Antibody variants against a Rickettsia dehydratase

This site on the putative pterin-4-alpha-carbinolamine dehydratase of Rickettsia canadensis posed a problem of mixed chemistry. Acids, lysines and amides lay among exposed hydrophobic side chains, across a sheet and its neighboring helices and loops, so covering the nonpolar surface also meant taking water away from polar groups.

The target sequence: MTVLSEKKCIPCEGGVPPLEKKEIDKLLAELQNEWQVNELGHLYKKYKFPNFVKALDFANKIAAIAEQEVHHPNLNISWGVCNVEIWTHKINGLTENDFILAAKIESKI

The starting antibody Fv: VH: QVQLQQSGPRLVRPSQTLSLTCAISGDSISKERSVWSWIRQSPSRGLEWLGRTVFHGGVKNYYAVSVKSRITVNPDTSRNQFTLQLNSVTPEDTALYYCARADEDGIILIPFAYWGQGTLVTVSS VL: QSALTQPASVSGSPGQSITISCTGTSSLVGYMNSVSWYQQHPDKAPKVLLYDVDPRPSGVSSRFSGSKSGNTASLTISGLQAEDQADYHCSSLANVETRVFGGGTKLTVL

Predicted complex (target, then binder):
């Protein structure tokens, strides 16, 4: 069984198609049950924290992971909350890289 | 203020196409990240999502499995409206039809935050 | 049967707290954090009460609160009032393409 958090993001070259529904459902099942796909078709999870500083600390950990993988999420930080949205901008959809990034984020908390 | 105004026939014969329009005021239908939906309601089935059209780097449409073979949702940016077409209707398609729009709270979507006034459509001979 | 299950009815007295459940099938586990709740009075369109389990849009009373445990989301109405008598619906994405509503719950205030 291949563990998503152990994989490496692969640069998305032109012409890579978005993942199809069956592949997304399978990969979503491999993540924790708190990740979801929103109505825009993006991976999404809300993380809660005791205060603003803890949420910001978490966002900085995500930043380090994103720079290593060269794959970057959209983050929304407020008091006690860090919202994370992940998709592949070039194809405006989901690739395995999006799930790899989500799994690495989960492994570092 | 965003408003959704519905129009269309209230009586449709079996086997014909049901066609409804939702006109938008107070915002553009083509706004990036916008989500526009059709929902219907009947006493026997309650609320039933039918489909959505999504503006995000282009237009994408999604449809409920139960109607997927018969439904089309079409945005019309020039008239700032979107339509529902449901082909081959039967009396089981009799329902109160609503259009709806999502709102945003940061990057979080609020589904069905704005609703049209509703259109009761009867499918009968 | 809907992929989201709600009780058909609940009742409470003014001033009480009541809770309405919305339980998804196992296939919805990854989507239940997207649960939203709607209040519908007779002959009116639904109004959104909660989204993403617990946030409230502007103008929604803090008497309405949400929570989730596993496959079950809950709407709690505290300090029950006569005007809370309405139908309540939950909704969630069922997969990347489709959205579903629960069967609805009629709340009676006695």
């Amino acid at each position: 069984m291949t563990v998503l958090s152990e994989k490496k993001c692969i640069p998305c070259e032109g012409g890579v198609p978005p993942l199809e529904k069956k592949e997304i459902d399978k990969l979503l099942a491999e993540l924790q049950n708190e990740w979801q796909v929103n109505e825009l078709g993006h991976l999404y999870k809300k993380y809660k924290f005791p205060n603003f500083v803890k949420a910001l600390d978490f966002a900085n950990k995500i930043a380090a992971i994103a720079e290593q993988e060269v794959h970057h999420p959209n983050l929304n930080i407020s008091w006690g909350v860090c919202n994370v949205e992940i998709w592949t901008h070039k194809i405006n959809g989901l690739t395995e890289n999006d799930f790899i990034l989500a799994a690495k984020i989960e492994s570092k908390i | 203020q965003v408003q959704l105004q519905q129009s269309g026939p209230r009586l449709v014969r079996p086997s014909q196409t049901l066609s409804l329009t939702c006109a938008i005021s107070g915002d553009s239908i083509s706004k990036e990240r916008s989500v526009w939906s059709w929902i219907r309601q009947s006493p026997s089935r309650g609320l039933e999502w039918l489909g959505r059209t999504v503006f995000h780097g282009g237009v994408k449409n999604y449809y409920a499995v139960s109607v997927k073979s018969r439904i089309t949702v079409n945005p019309d940016t020039s008239r700032n409206q979107f339509t529902l077409q449901l082909n081959s209707v039967t009396p089981e398609d009799t329902a109160l039809y609503y259009c709806a729009r999502a709102d945003e709270d940061g990057i979080i979507l609020i589904p069905f935050a704005y609703w049209g006034q509703g259109t009761l459509v009867t499918v009968s001979s | 049967q809907s992929a989201l299950t709600q009780p058909a009815s609940v009742s409470g007295s003014p001033g009480q707290s009541i809770t309405i459940s919305c339980t998804g099938t196992s296939s919805l586990v990854g989507y239940m954090n997207s649960v939203s709740w709607y209040q519908q009075h007779p002959d009116k369109a639904p109004k959104v009460l909660l989204y993403d389990v617990d946030p409230r849009p502007s103008g929604v009373s803090s008497r309405f609160s949400g929570s989730k445990s596993g496959n079950t989301a809950s709407l709690t109405i505290s300090g029950l009032q006569a005007e809370d008598q309405a139908d309540y619906h939950c909704s969630s994405l069922a997969n990347v393409e489709t959205r579903v509503f629960g069967g609805g719950t009629k709340l009676t205030v006695l």

The structures and binding outcomes here were all predictions, with no experimental measurements behind them. HC and LC mark the antibody's heavy and light chains, each numbered sequentially, and residues without either label belong to the target.

The first variant had asparagine in place of LC Leu93, which rested against Asn38 from CDR-L3. Predicted binding was far weaker. No reliable bound structure emerged, so I could only suspect that the smaller amide filled this space poorly.

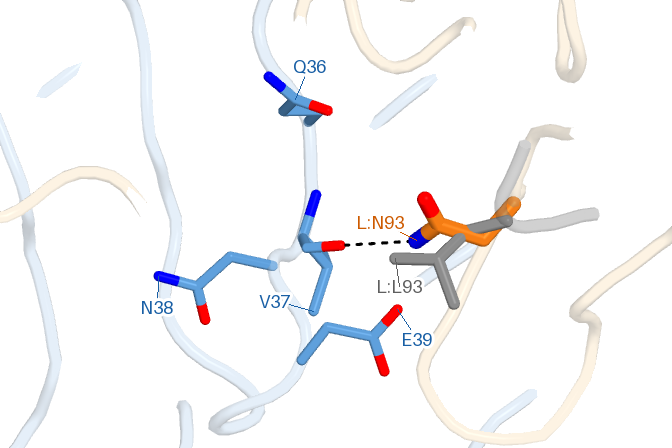
Asparagine (orange) in place of LC Leu93 (gray), with target Gln36 to Glu39 in blue. Throughout, dashed lines are the polar contacts of just the one model drawn; only those that persist from model to model count as bonds in the text.

In CDR-H3, histidine went in place of HC Ile107 and leucine in place of HC Ile108. Both isoleucines lay against Tyr44 and Asn83, the first also reaching Asn76. This was a large predicted loss. The complex could not be modelled with confidence; either edit may have spoiled the fit against the sheet.

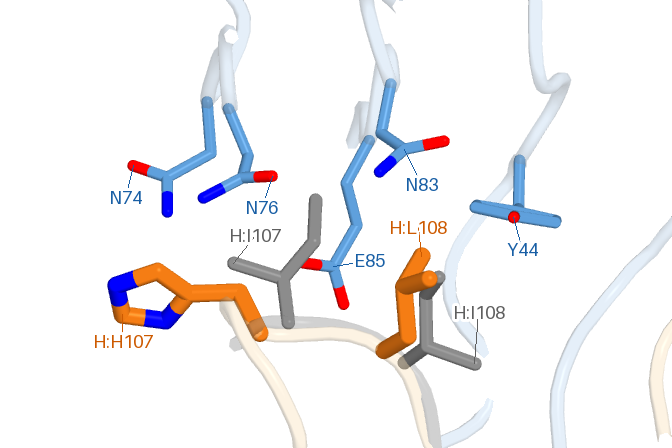
Histidine and leucine in place of HC Ile107 and HC Ile108, with target Tyr44, Asn76 and Asn83.

Next came asparagine in place of both HC Val35 and HC Gly57, and aspartate in place of LC Pro55. The valine had grazed Glu39 and Leu40, the glycine Asn92, and the proline Lys46. Predicted binding was probably weaker. LC Asp55 formed salt bridges with Lys46 and Lys48, which suggested that any cost lay with the asparagines.

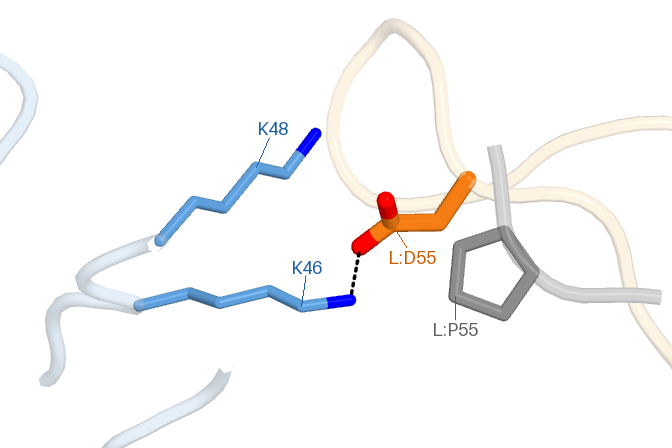
Aspartate in place of LC Pro55, with target Lys46 and Lys48.

Another variant combined leucine in place of HC His56, which hydrogen-bonded to His42, isoleucine in place of HC Leu109, on Leu40, and arginine in place of LC Leu93, on Asn38. Predicted binding hardly moved. The His42 bond disappeared, but LC Arg93 paired with Glu39 and bonded to the Val37 backbone, perhaps in compensation.

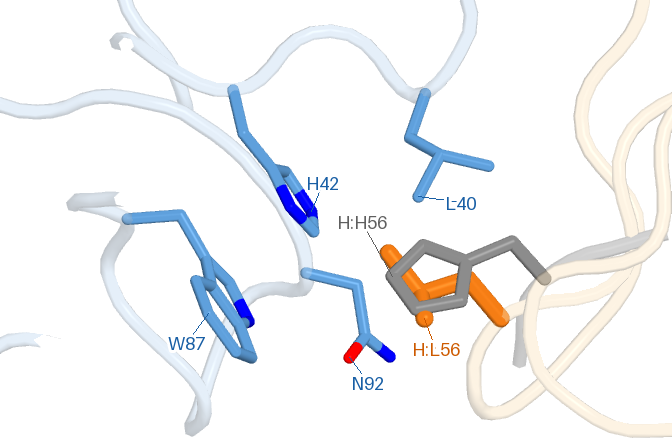
Leucine in place of HC His56, with target Leu40, His42 and Asn92.

Tryptophan in place of LC Val96, which contacted Lys21, Ile24 and Val37, came with leucine in place of HC Gly57, near Asn92, and glycine in place of LC Asn33, bonded to the Glu34 backbone. There was no clear predicted gain or loss. The tryptophan kept the valine's partners, and the leucine's packing against Trp87 and Asn92 may have offset the lost Glu34 bond.

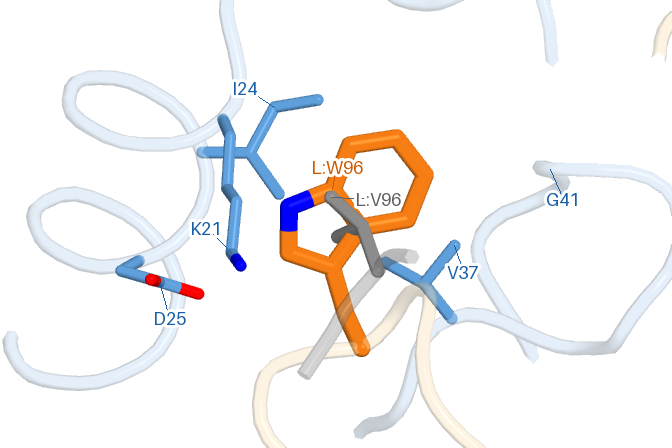
Tryptophan in place of LC Val96, with target Lys21, Ile24 and Val37.

Asparagine in place of HC Ile107, on Tyr44, Asn76 and Asn83, was paired with tyrosine in place of LC Glu97, on Lys21. Expected binding matched that of the parent, the best design so far. HC Asn107 traded packing for a hydrogen bond to the Asn83 backbone, possibly an even exchange, while the tyrosine only brushed Gly41.

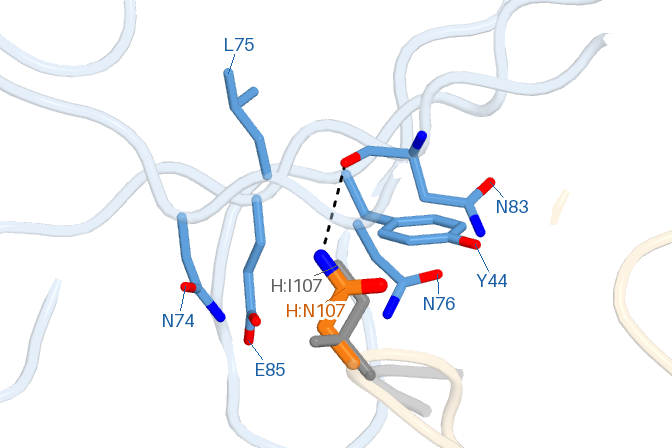
Asparagine in place of HC Ile107, with target Tyr44, Asn76 and Asn83.

A single edit put leucine in place of HC Arg33, which leaned on Leu40 from CDR-H1 and formed a salt bridge with Glu85. The modelled interface probably deteriorated. Leucine kept the Leu40 contact, pointing to the missing charge pair as the likely cost.

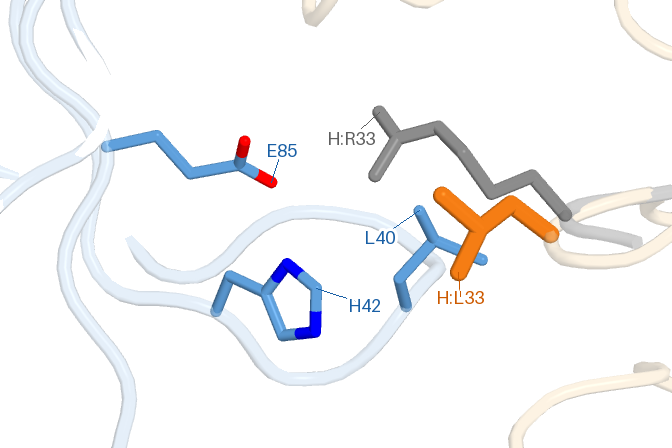
Leucine in place of HC Arg33, with target Leu40 and Glu85.

Threonine went in place of LC Val96, against Lys21, Ile24 and Val37, along with leucine in place of HC Val54, near Glu39 and Leu40, and aspartate in place of LC Pro55, near Lys46. Predicted binding stayed level. The leucine remained peripheral and the aspartate paired with Lys46, while the threonine lost Lys21, so small effects may have cancelled.

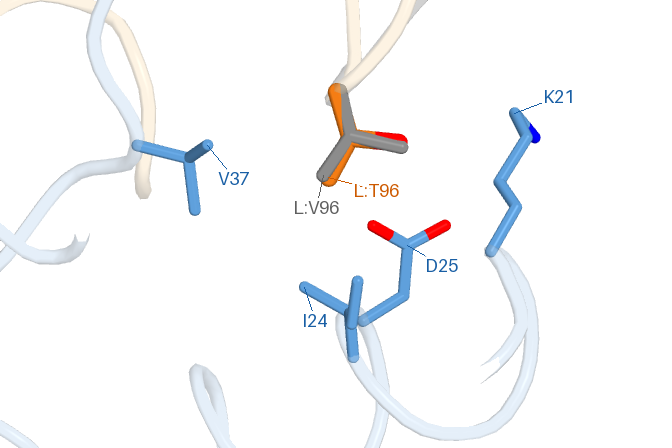
Threonine in place of LC Val96, with target Lys21, Ile24 and Val37.

Arginine was then tried in place of HC Gly57, which skimmed Asn92 from CDR-H2. Predicted binding was stronger, and this variant became the parent. The arginine only grazed His89 and Asn92, and although LC Asn33 gained a backbone hydrogen bond with Gln36, the contacts offered no clear explanation.

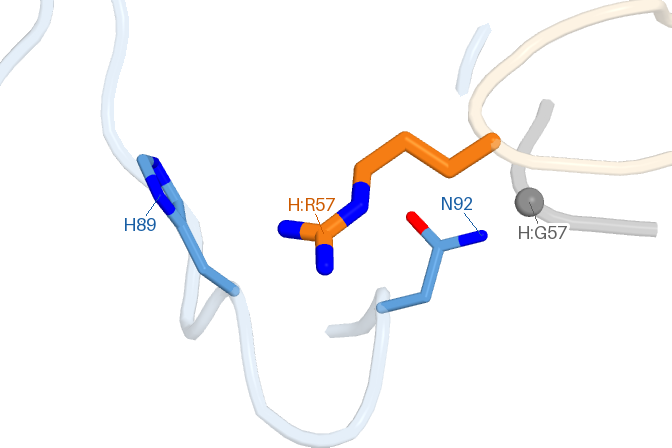
Arginine in place of HC Gly57, with target His89 and Asn92.

On that parent, arginine went in place of LC Tyr31, which bonded to Asp25 and covered Leu28 and Val37, and serine in place of LC Glu97, paired with Lys21. The modelled interface was about as good as before. The arginine made little contact, but the serine's hydrogen bonds to the Val37 and Asn38 backbone may have made up the difference.

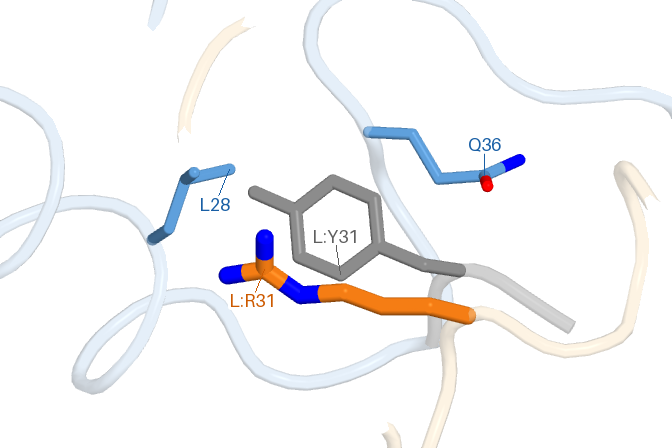
Arginine in place of LC Tyr31, the parent overlaid on the new pose, with target Leu28 and Gln36.

The next variant had histidine in place of HC Ala102, which lacked a steady partner, and serine in place of LC Val96, then touching Ile24. The modelled interface improved, and both edits were carried forward. The histidine hydrogen-bonded to Glu39, and the serine to Asp25 on the helix. Giving these acids donors plausibly helped, though neither edit was tested alone.

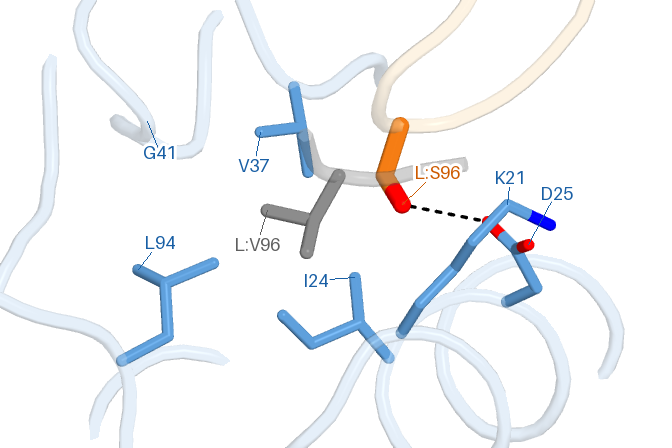
Serine in place of LC Val96, with target Ile24, Asp25 and Val37.

Aspartate followed in place of LC Ser96, which bonded to Asp25 and rested on Val37. This variant was expected to be a far weaker binder. The aspartate lost both partners and merely brushed Lys21, most likely because Asp25 repelled a second carboxylate.

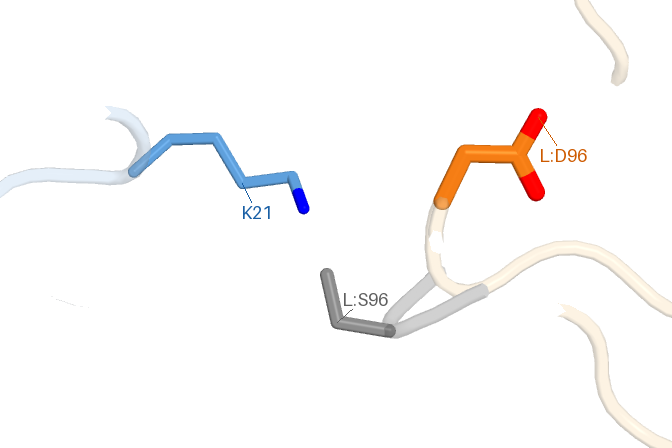
Aspartate in place of LC Ser96, the parent overlaid on the new pose, with target Lys21.

Histidine in place of HC Arg52 and methionine in place of HC His102 changed residues that held Glu39 by a salt bridge and a hydrogen bond, respectively. Predicted binding was weaker. Both replacements still touched Glu39 but made neither bond, probably leaving the covered acid short of polar partners.

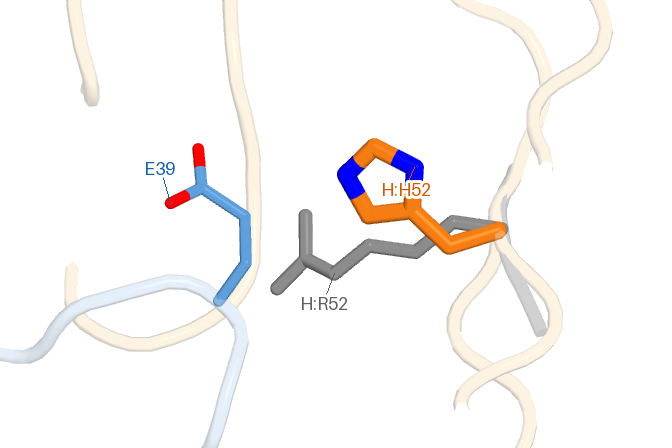
Histidine in place of HC Arg52, with target Glu39.

Then came valine in place of HC Ile108, on Asn83, isoleucine in place of HC Leu109, on Glu39 and Leu40, and aspartate in place of LC Pro55, near Lys46. A predicted gain made this the parent. HC Val108 lay against Tyr44 and Asn83, HC Ile109 met Asn38 and Leu40, and LC Asp55 paired with Lys46. Together these apparently outweighed Glu39 losing its salt bridge to HC Arg52 and its bond to HC His102.

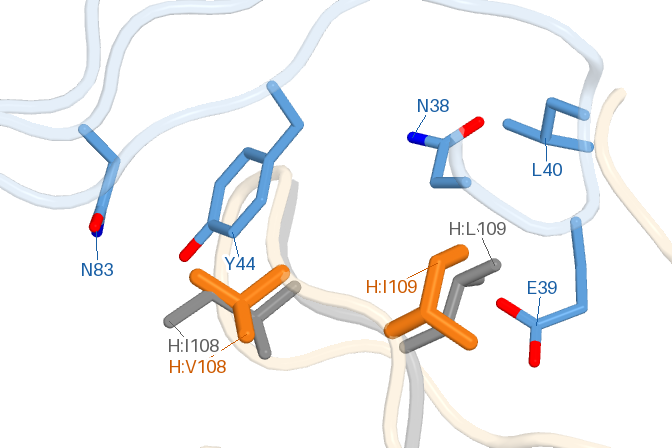
Valine in place of HC Ile108 and isoleucine in place of HC Leu109, with target Asn38, Leu40, Tyr44 and Asn83.

Glycine in place of HC Arg57, by now bonded to the His89 backbone, was combined with valine in place of LC Gly30, near Glu34 and Trp35, and alanine in place of LC Ser96, bonded to Asp25. The modelled interface deteriorated slightly. Those bonds vanished, though the alanine still touched Ile24, and the valine's packing against Leu28 and Ala29 may have softened the loss.

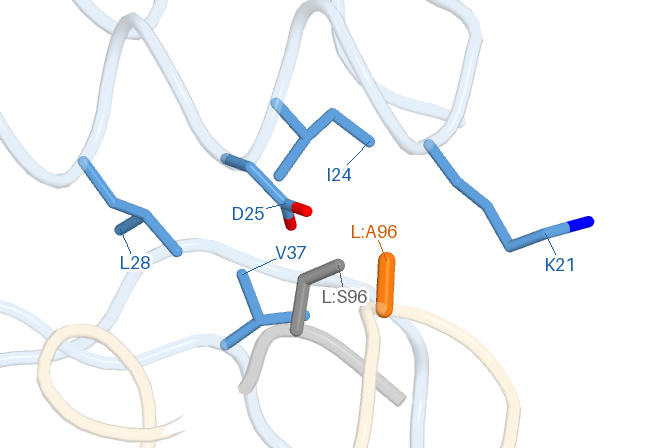
Alanine in place of LC Ser96, with target Ile24, Asp25 and Val37.

Threonine went in place of HC Ile107, which spanned Asn76 and Asn83 to Glu85, and histidine in place of LC Ser34, lightly touching Gln36. The predicted loss was large. The threonine shifted toward Asn74, losing Asn83 and Val84, and the histidine pressed against Gln36. Poorer sheet contact or crowding at Gln36 could have been responsible.

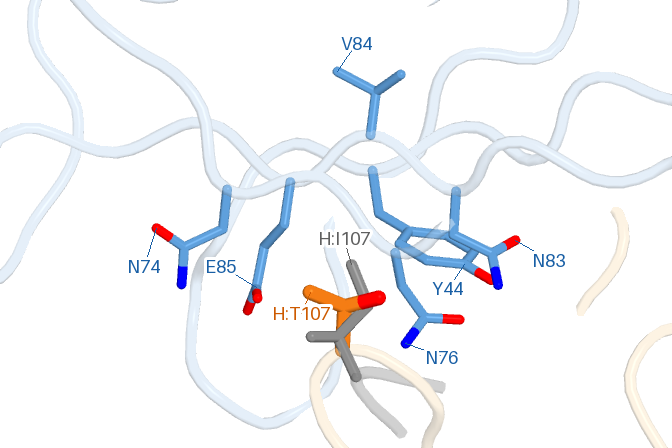
Threonine in place of HC Ile107, with target Asn74, Asn76, Asn83 and Glu85.

Tryptophan in place of LC Asp52 and tyrosine in place of LC Asp54 changed the CDR-L2 partners of Lys46 and Lys48, alongside asparagine in place of LC Val29, near Glu34. This was expected to be a weaker binder. The asparagine found no steady partner. The rings lay against the lysines, and the tyrosine bonded to Lys48, but these seemed poor substitutes for salt bridges.

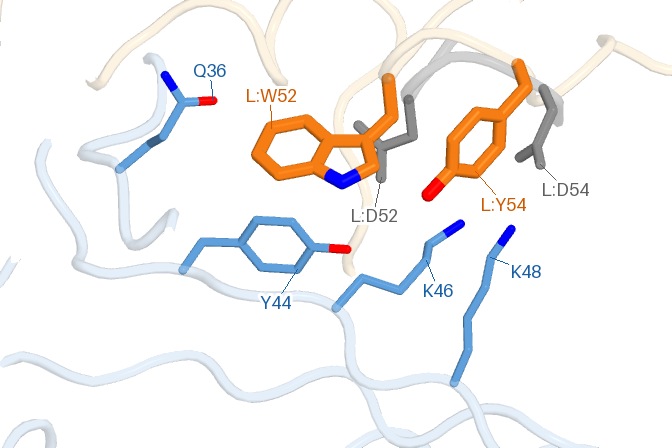
Tryptophan in place of LC Asp52 and tyrosine in place of LC Asp54, with target Tyr44, Lys46 and Lys48.

The best design overall carried HC Arg57, HC His102, HC Val108, HC Ile109, LC Asp55 and LC Ser96. Its interface was modelled with confidence, and its predicted binding was far stronger than that of the start.

Its sequence: VH: QVQLQQSGPRLVRPSQTLSLTCAISGDSISKERSVWSWIRQSPSRGLEWLGRTVFHRGVKNYYAVSVKSRITVNPDTSRNQFTLQLNSVTPEDTALYYCARHDEDGIVIIPFAYWGQGTLVTVSS VL: QSALTQPASVSGSPGQSITISCTGTSSLVGYMNSVSWYQQHPDKAPKVLLYDVDDRPSGVSSRFSGSKSGNTASLTISGLQAEDQADYHCSSLANSETRVFGGGTKLTVL

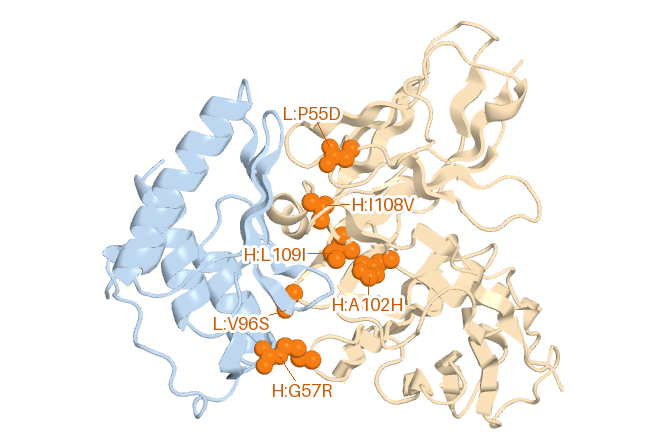
The final complex, with the target pale blue, the antibody pale orange and side chains that differ from the start as orange spheres.

Against this target, the predictions favored an aliphatic stretch at HC 107 to 109, covering Leu40 and the sheet around Tyr44 and Asn83, surrounded by matching charges. That meant aspartates at LC 52, 54 and 55 for Lys46 and Lys48, probably arginine at HC 33 for Glu85, and polar partners such as HC Arg52 for Glu39. They also favored arginine at HC 57, near His89, and a small hydrogen-bond donor at LC 96, facing Asp25. They argued most clearly against aspartate at LC 96 and asparagine at LC 93. With less certainty, since the edits came in groups, they disfavored histidine or threonine at HC 107, where asparagine was tolerated, and aromatic rings in place of the CDR-L2 acids.